Target, a YlxR domain-containing protein from Chloroflexota (possibly one domain of it): MVKTQIPRPRHIPQRTCVACGGKKPKRELVRIIRTASGAAEVDPTGKRSGRGAYFCKAQACWESGLRRDRLEHVLRTKIGPENRQHLLEYGGGFTDGREREFEGAEGEAR

Starting binder, a 68-residue minibinder: GFERFFAMLGPEAVSYLLDEFIEEFQGRLSPREFRRELLEFRRVVEENGAELDDDDERILERYLRYYQ

The site on the target is rich in basic residues. It includes an extended loop from Ile6 to Pro13, a strand carrying Arg15 and Thr16, the helical residue Lys26, and a second loop from Gly46 to Arg51. The starting binder meets it mainly with helix 2 (Tyr16, Asp19, Ile22, Glu23 and Gln26) and helix 4 (Asp55, Asp56, Tyr63 and Tyr66).

All structures, and all gains, losses and ties in binding, are computed rather than measured. In each round a script changes the best design so far, called the template, and the variant is compared with it. Changed positions always belong to the binder.

## Round 1: positions 12 and 19

The variant combining Glu12 to Arg with Asp19 to Ser is predicted to show far weaker binding than the template. It has no reliable bound structure, and both changes are discarded.

In the template, the loop residue Glu12 only grazes target Gly50. Asp19, on helix 2, forms salt bridges with target Arg15 and Lys26, hydrogen-bonds to His11 and rests against Pro13. Serine cannot form those salt bridges, and arginine brings positive charge toward an already basic surface. Either could be harmful, and this round does not separate them.

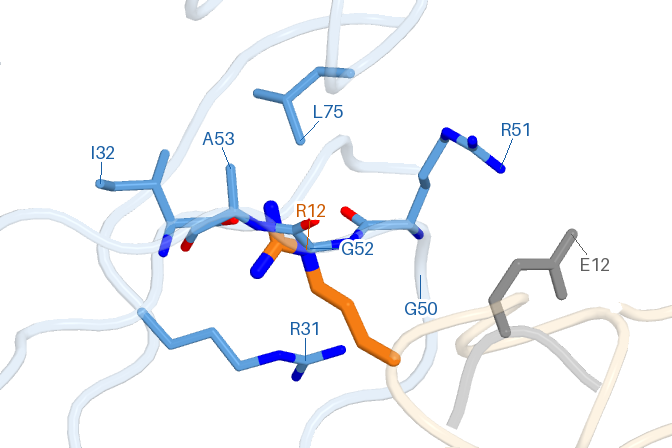
Glu12 to Arg, overlaid on the template's pose near target Arg31, Gly50 and Arg51, with the old side chain in gray, the new one in orange and target residues in blue. Dashes in these pictures mark polar contacts in a single prediction; the text counts only contacts that most of the models share.

## Round 2: position 55

With Asp55 to Leu, the binder appears in the prediction to hold the target less tightly. Its placement becomes uncertain, so Asp55 stays.

This helix 4 aspartate lies against target Arg15 and hydrogen-bonds to both the backbone and the side chain of target Thr16. Leucine has a similar branched shape but no polar side-chain atoms, so it probably leaves those threonine groups without a partner.

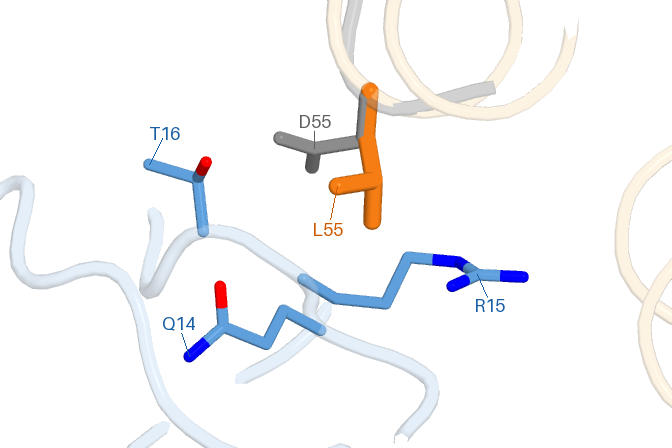
Asp55 to Leu, overlaid on the template's pose beside target Gln14, Arg15 and Thr16.

## Round 3: position 22

The modelled interaction of the Ile22 to Val variant keeps about the strength of the template, and the change is not adopted.

Both side chains lie against target His11 from helix 2, which suggests that the extra carbon of isoleucine is dispensable. Elsewhere, binder Ala13 comes to touch target Lys47 and forms a backbone-to-backbone hydrogen bond with it, without a net benefit.

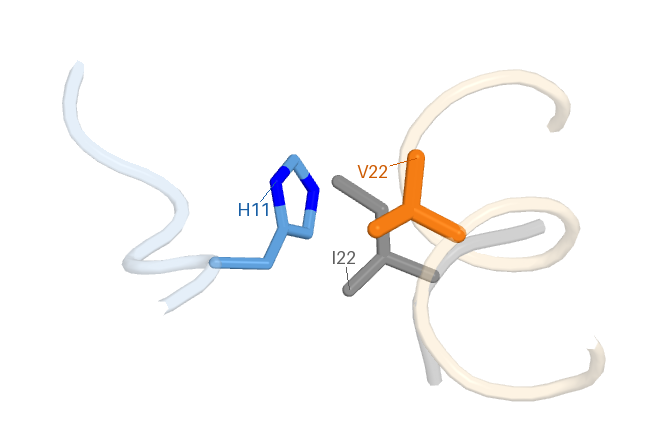
Ile22 to Val beside target His11.

## Round 4: position 13

Our model estimates that Ala13 to Ser boosts binding, and this variant becomes the template.

Ala13, in the loop before helix 2, has no persistent contact in the previous template. Ser13 hydrogen-bonds to the backbone of target Gly46, pairs its own backbone with that of target Lys47, and sits against that lysine. Binder Glu23 meanwhile loses its packing with target His11. Closer seating of the two loops may contribute to the gain, although the Lys47 contacts also appear in round 3 without one.

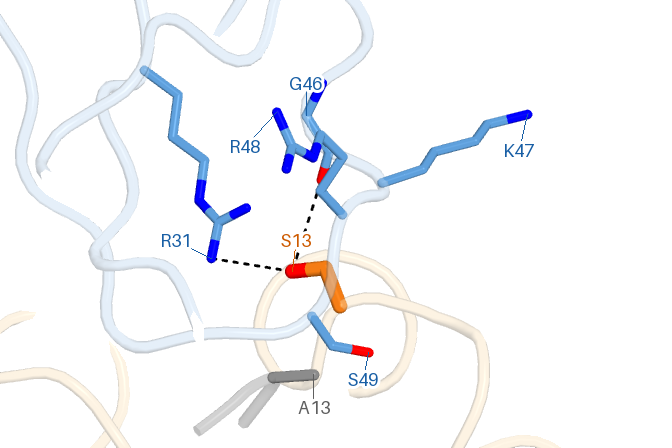
Ala13 to Ser with target Arg31 and the loop from Gly46 to Ser49.

## Round 5: positions 23 and 55

Against the template, Glu23 to Lys together with Asp55 to Asn is expected to lose heavily on binding. The variant cannot be placed with confidence, and neither change is kept.

Glu23, on helix 2, now only brushes target His11, while Asp55 contacts target Arg15 and hydrogen-bonds to Thr16. Asparagine can still form hydrogen bonds but lacks the charge, and lysine reverses the charge at position 23. Together they make the binder less acidic, which plausibly suits this basic site poorly, though their separate effects are unknown.

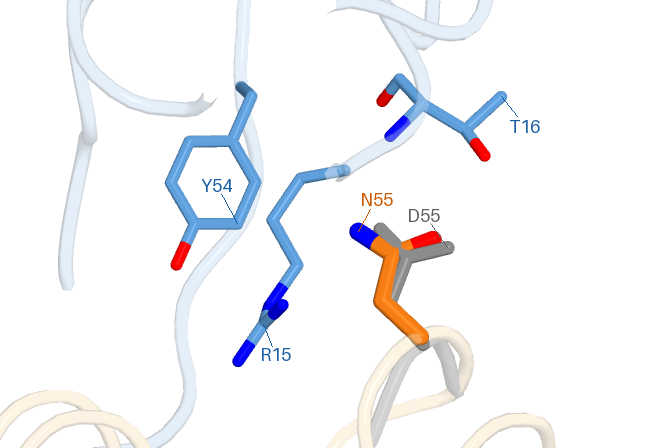
Asp55 to Asn, overlaid on the template's pose near target Arg15, Thr16 and Tyr54.

## Round 6: positions 19 and 55

The variant carrying Asp19 to Glu and Asp55 to Glu is predicted to bind much more weakly than the template. No dependable complex emerges, and both aspartates remain.

Each change preserves the negative charge but lengthens the side chain by one methylene group. Charge alone therefore seems insufficient. At least one of the two sites, Asp19 among target His11, Arg15 and Lys26 or Asp55 against target Thr16, probably needs the shorter reach of aspartate.

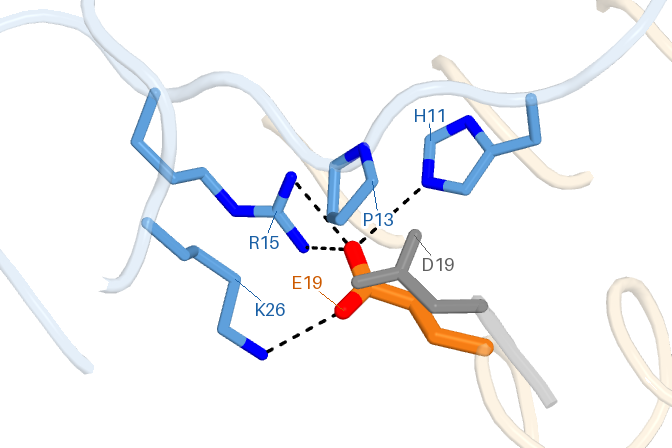
Asp19 to Glu among target His11, Pro13, Arg15 and Lys26.

## Round 7: position 12

With Glu12 to Leu, the modelled binder appears to grip the target more tightly. Leu12 is carried forward.

Glu12 makes only glancing contact with target Lys47 and Ser49 and forms no salt bridge, whereas Leu12 packs against Lys47. A lysine has a hydrocarbon stem beneath its charged tip, and leucine may benefit from covering it. Even on a basic surface, a nonpolar residue can thus be preferable to an unpaired acid.

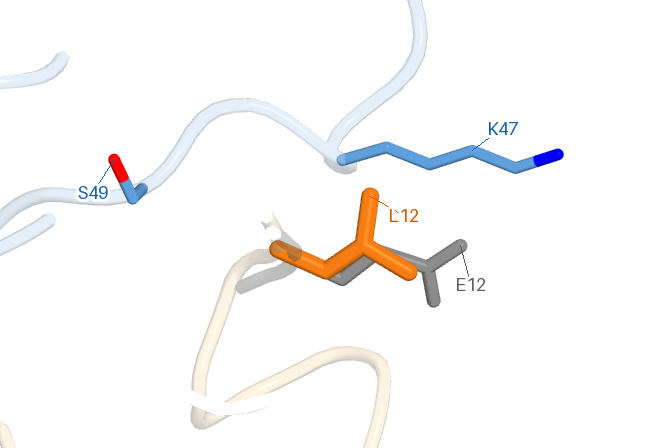
Glu12 to Leu next to target Lys47 and Ser49.

## Round 8: position 19

The computed interaction of the Asp19 to Tyr variant loses a great deal of strength against the template. Its binding mode is unresolved, and the change is dropped.

Tyrosine cannot reproduce the salt bridges to target Arg15 and Lys26, and its ring may crowd target His11 and Pro13, which the aspartate already touches. Here position 19 is changed alone, so the loss can be assigned to it. Rounds 1 and 6 are consistent with the same need for a short acid.

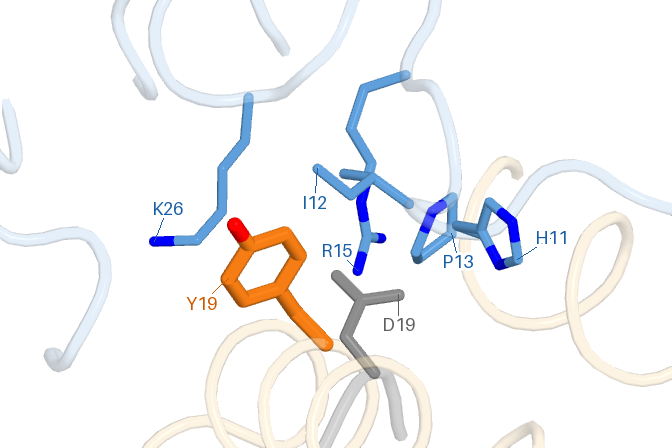
Asp19 to Tyr among target His11, Pro13, Arg15 and Lys26.

## Round 9: position 63

Our model estimates that Tyr63 to Phe diminishes binding, so the tyrosine is retained.

Either ring packs from helix 4 against target Pro9 and His11, but only tyrosine has the hydroxyl to hydrogen-bond to His11. Binder Ile59 gains contact with that histidine, while binder Ser13 loses its bond to target Gly46, and binder Leu52 and Asp54 lose their links to target Arg51. The hydroxyl may therefore help to position the binder as a whole.

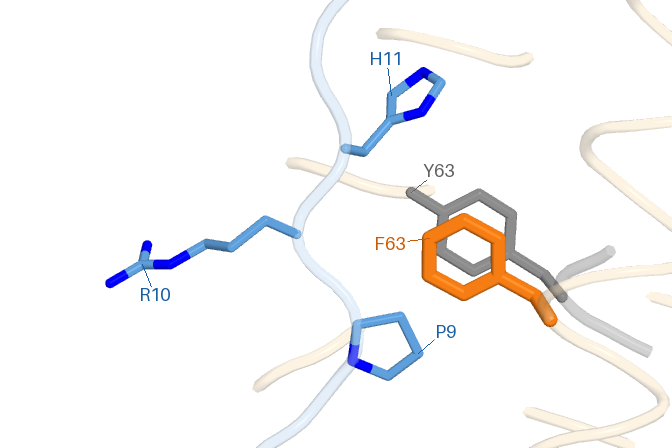
Tyr63 to Phe with target Pro9, Arg10 and His11.

## Round 10: position 13

Against the template, Ser13 to Gly is predicted to roughly tie on binding. Ser13 remains in place.

Glycine gives up the hydrogen bonds to target Arg31 and Gly46 and the packing against Lys47, but preserves the backbone pairing with Lys47. Binder Gly10 gains a backbone hydrogen bond to target Ser49, and binder Asp19 loses its packing with target His11. The serine hydroxyl thus seems replaceable, perhaps because main-chain bonds can hold this loop in place.

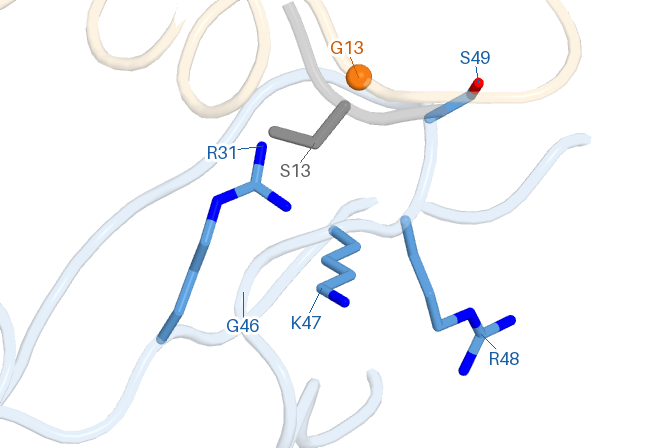
Ser13 to Gly with target Arg31, Gly46 and Lys47.

## Round 11: positions 23 and 52

The variant with Glu23 to His and Leu52 to Ser is expected to show stronger binding than the template. Both changes are carried forward.

Glu23 only skims target His11, and His23 has no lasting contact. In the loop before helix 4, Ser52 keeps the backbone hydrogen bond that Leu52 makes to target Arg51. The new contacts lie elsewhere: binder Ser15 hydrogen-bonds to target Arg15 and Tyr54, and the backbone of binder Leu29 to target Arg8.

Some contacts also lapse, namely binder Ser13 with target Arg31, the packing of binder Asp19 with target His11, and the bond from binder Tyr66 to the backbone of target Ile6. The benefit looks indirect and cannot be credited to either change alone.

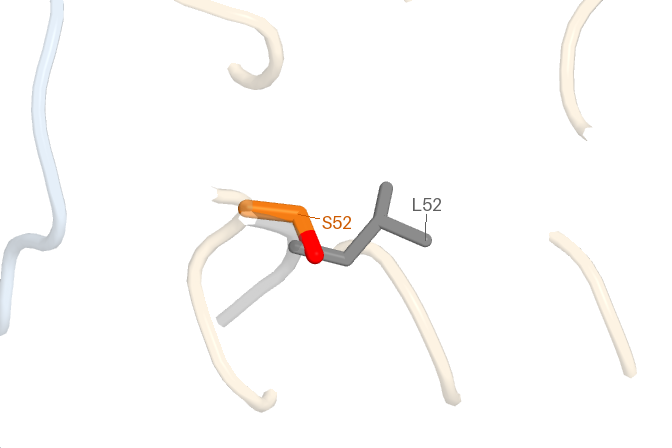
Leu52 to Ser, with no target residue close enough to be drawn.

## Round 12: position 2

With Phe2 to Pro, the binder is predicted to bind the target more tightly, and the template now includes Pro2.

Neither residue makes a stable contact with the target from this position in helix 1. The one addition is a hydrogen bond from binder Glu51 to the backbone of target Arg51, distant in sequence from the change. Proline is often well accommodated at the start of a helix, but the contacts do not establish why it helps.

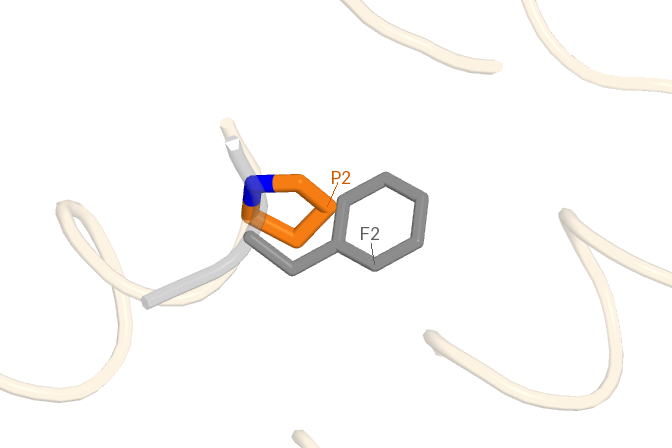
Phe2 to Pro, with no target residue within the close-up.

## Round 13: position 13

The modelled interaction of the Ser13 to Trp variant is far weaker than that of the template. No credible bound arrangement is found, and the change is set aside.

Ser13 lies close against target Gly46 and Lys47, with hydrogen bonds to the backbone of both. A bulky indole ring probably cannot fit without pushing the two loops apart. This agrees with the tolerance of the position for alanine, serine and glycine, all of which are small.

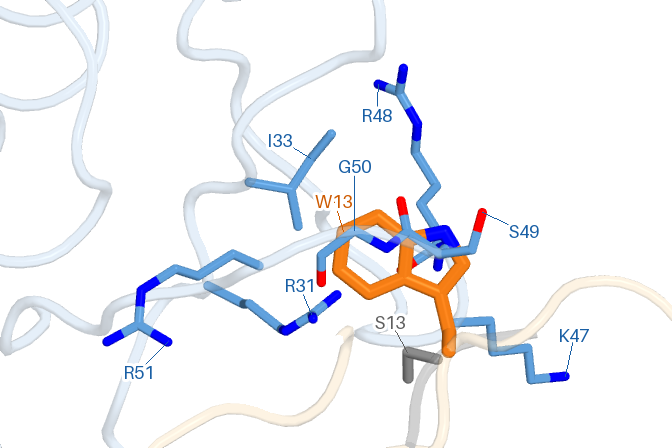
Ser13 to Trp, overlaid on the template's pose near target Arg31 and the loop from Lys47 to Arg51.

## Round 14: position 11

Our model estimates that Pro11 to Lys leaves binding essentially unchanged. The template keeps Pro11.

This loop proline grazes target Lys47 and Ser49, and the lysine grazes only Ser49. Binder Tyr66 gains contacts with target Ile6 and Arg8, while binder Gln26 loses its backbone bond to Arg8. The added positive charge is presumably tolerated because the position lies at the margin of the interface.

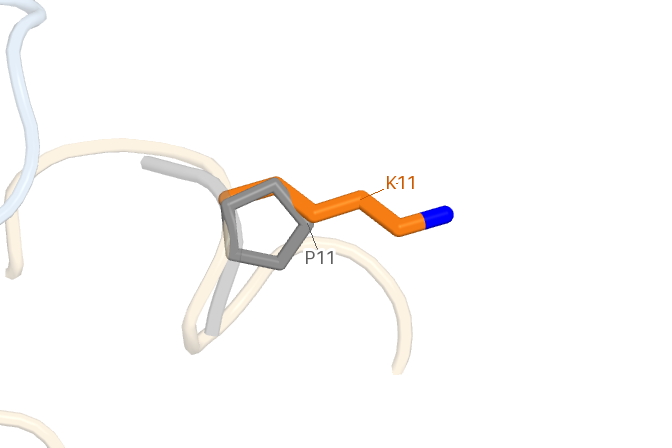
Pro11 to Lys, with no target residue near enough to show.

## Round 15: position 50

Against the template, Ala50 to Ile likely wins on predicted binding, and it is adopted.

Neither side chain engages the target steadily from this loop. The backbones of binder Gly10 and Ser15 gain hydrogen bonds to target Ser49 and Lys26, respectively, and binder Glu51 loses its bond to the backbone of target Arg51. The larger side chain may adjust the binder's own packing, but the contacts offer no direct explanation.

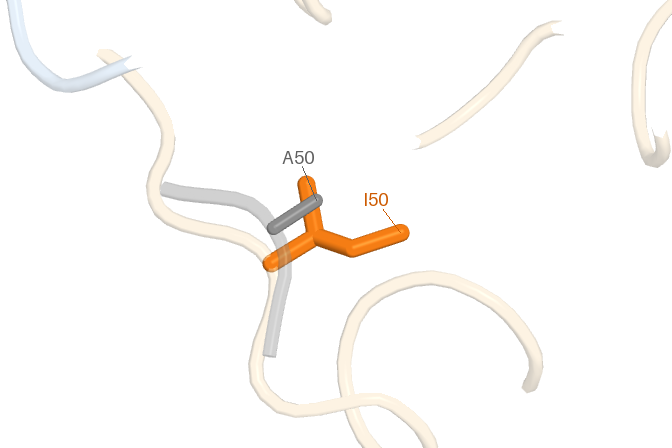
Ala50 to Ile, with no target residue close enough to be drawn.

## Round 16: position 32

The Arg32 to Lys variant is expected to show binding on par with the template, and Arg32 stays.

Neither residue holds a contact with the target from helix 3, and no other contacts shift. A neutral result is reasonable for an exchange that preserves charge away from the main interface.

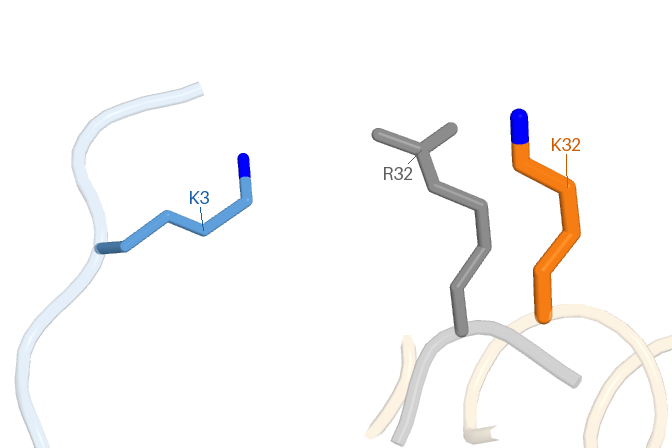
Arg32 to Lys with target Lys3.

## Round 17: position 53

With Asp53 to Ser, the binder appears in the prediction to bind far less tightly. It has no well-defined position on the target, and the change is rejected.

Asp53, in the loop leading into helix 4, forms a salt bridge with target Arg31, lies against target Gly52 and hydrogen-bonds to its backbone. Serine is shorter and uncharged, so it probably cannot serve both partners. The size of the loss suggests that this aspartate anchors the loop.

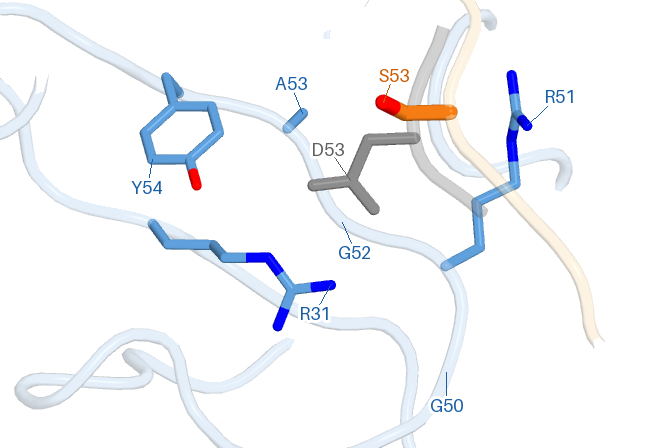
Asp53 to Ser, overlaid on the template's pose near target Arg31, Gly52 and Tyr54.

## Round 18: position 22

The computed interaction of the Ile22 to Met variant loses strength against the template, so Ile22 is kept.

Methionine packs against target Pro13 instead of His11. Binder Asp19 loses its hydrogen bond to target His11 and its contact with Pro13, and binder Gln26 no longer rests on target Arg8. New contacts from binder Ser15, Asp53 and Ile59 to target Lys26, Tyr54 and Pro13, respectively, do not appear to compensate. Since valine is tolerated here, the longer, unbranched methionine may be disturbing the neighboring Asp19.

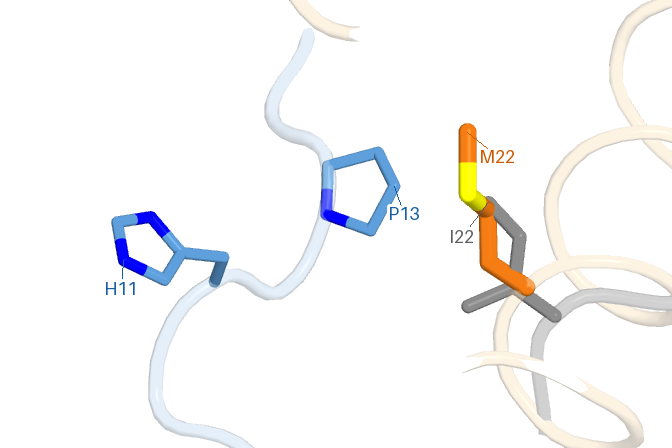
Ile22 to Met beside target His11 and Pro13.

## The final design

The best design overall is the template from round 15: GPERFFAMLGPLSVSYLLDEFIHEFQGRLSPREFRRELLEFRRVVEENGIESDDDDERILERYLRYYQ

It differs from the start by Phe2 to Pro, Glu12 to Leu, Ala13 to Ser, Glu23 to His, Ala50 to Ile and Leu52 to Ser. Its predicted binding is far stronger than that of the starting binder, and its interface is modelled with confidence.

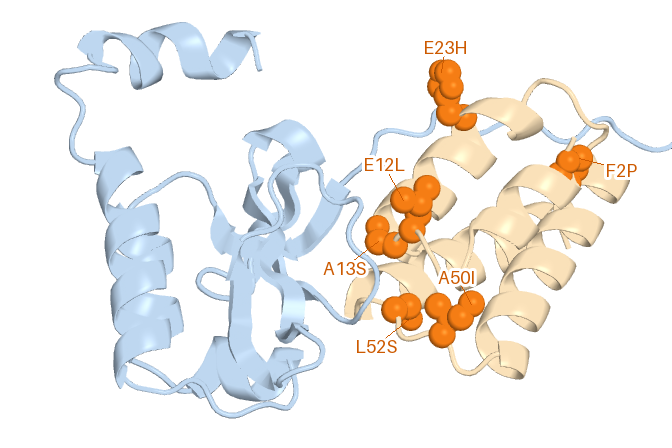
The final complex, with the target in pale blue, the binder in pale orange and the side chains that differ from the start as orange spheres.

## What the predictions favor

The predictions favor a binder with precisely placed aspartates: Asp19 facing target His11, Arg15 and Lys26, Asp53 facing target Arg31 and Gly52, and Asp55 facing target Thr16. Binder Glu51, Asp54 and Asp56 add salt bridges to target Arg34, Arg51 and Arg15, respectively, although these positions are not varied.

Along the target's loop from Ile6 to Pro13, the preference is for a compact branched side chain at binder position 22 and a tyrosine at 63, with Gln26, Tyr66 and Tyr67 providing further contact. Near target Lys47, it is for leucine at binder position 12 and a small residue, serine or glycine, at 13. Pro2, Ile50 and the His23 and Ser52 pair also improve predicted binding, apparently indirectly, while binder positions 11 and 32 tolerate lysine.

The changes to avoid, by these estimates, are removing the carboxylate at binder position 19, 53 or 55, lengthening Asp19 and Asp55 together, adding bulk at 13, placing methionine at 22 and removing the hydroxyl of Tyr63.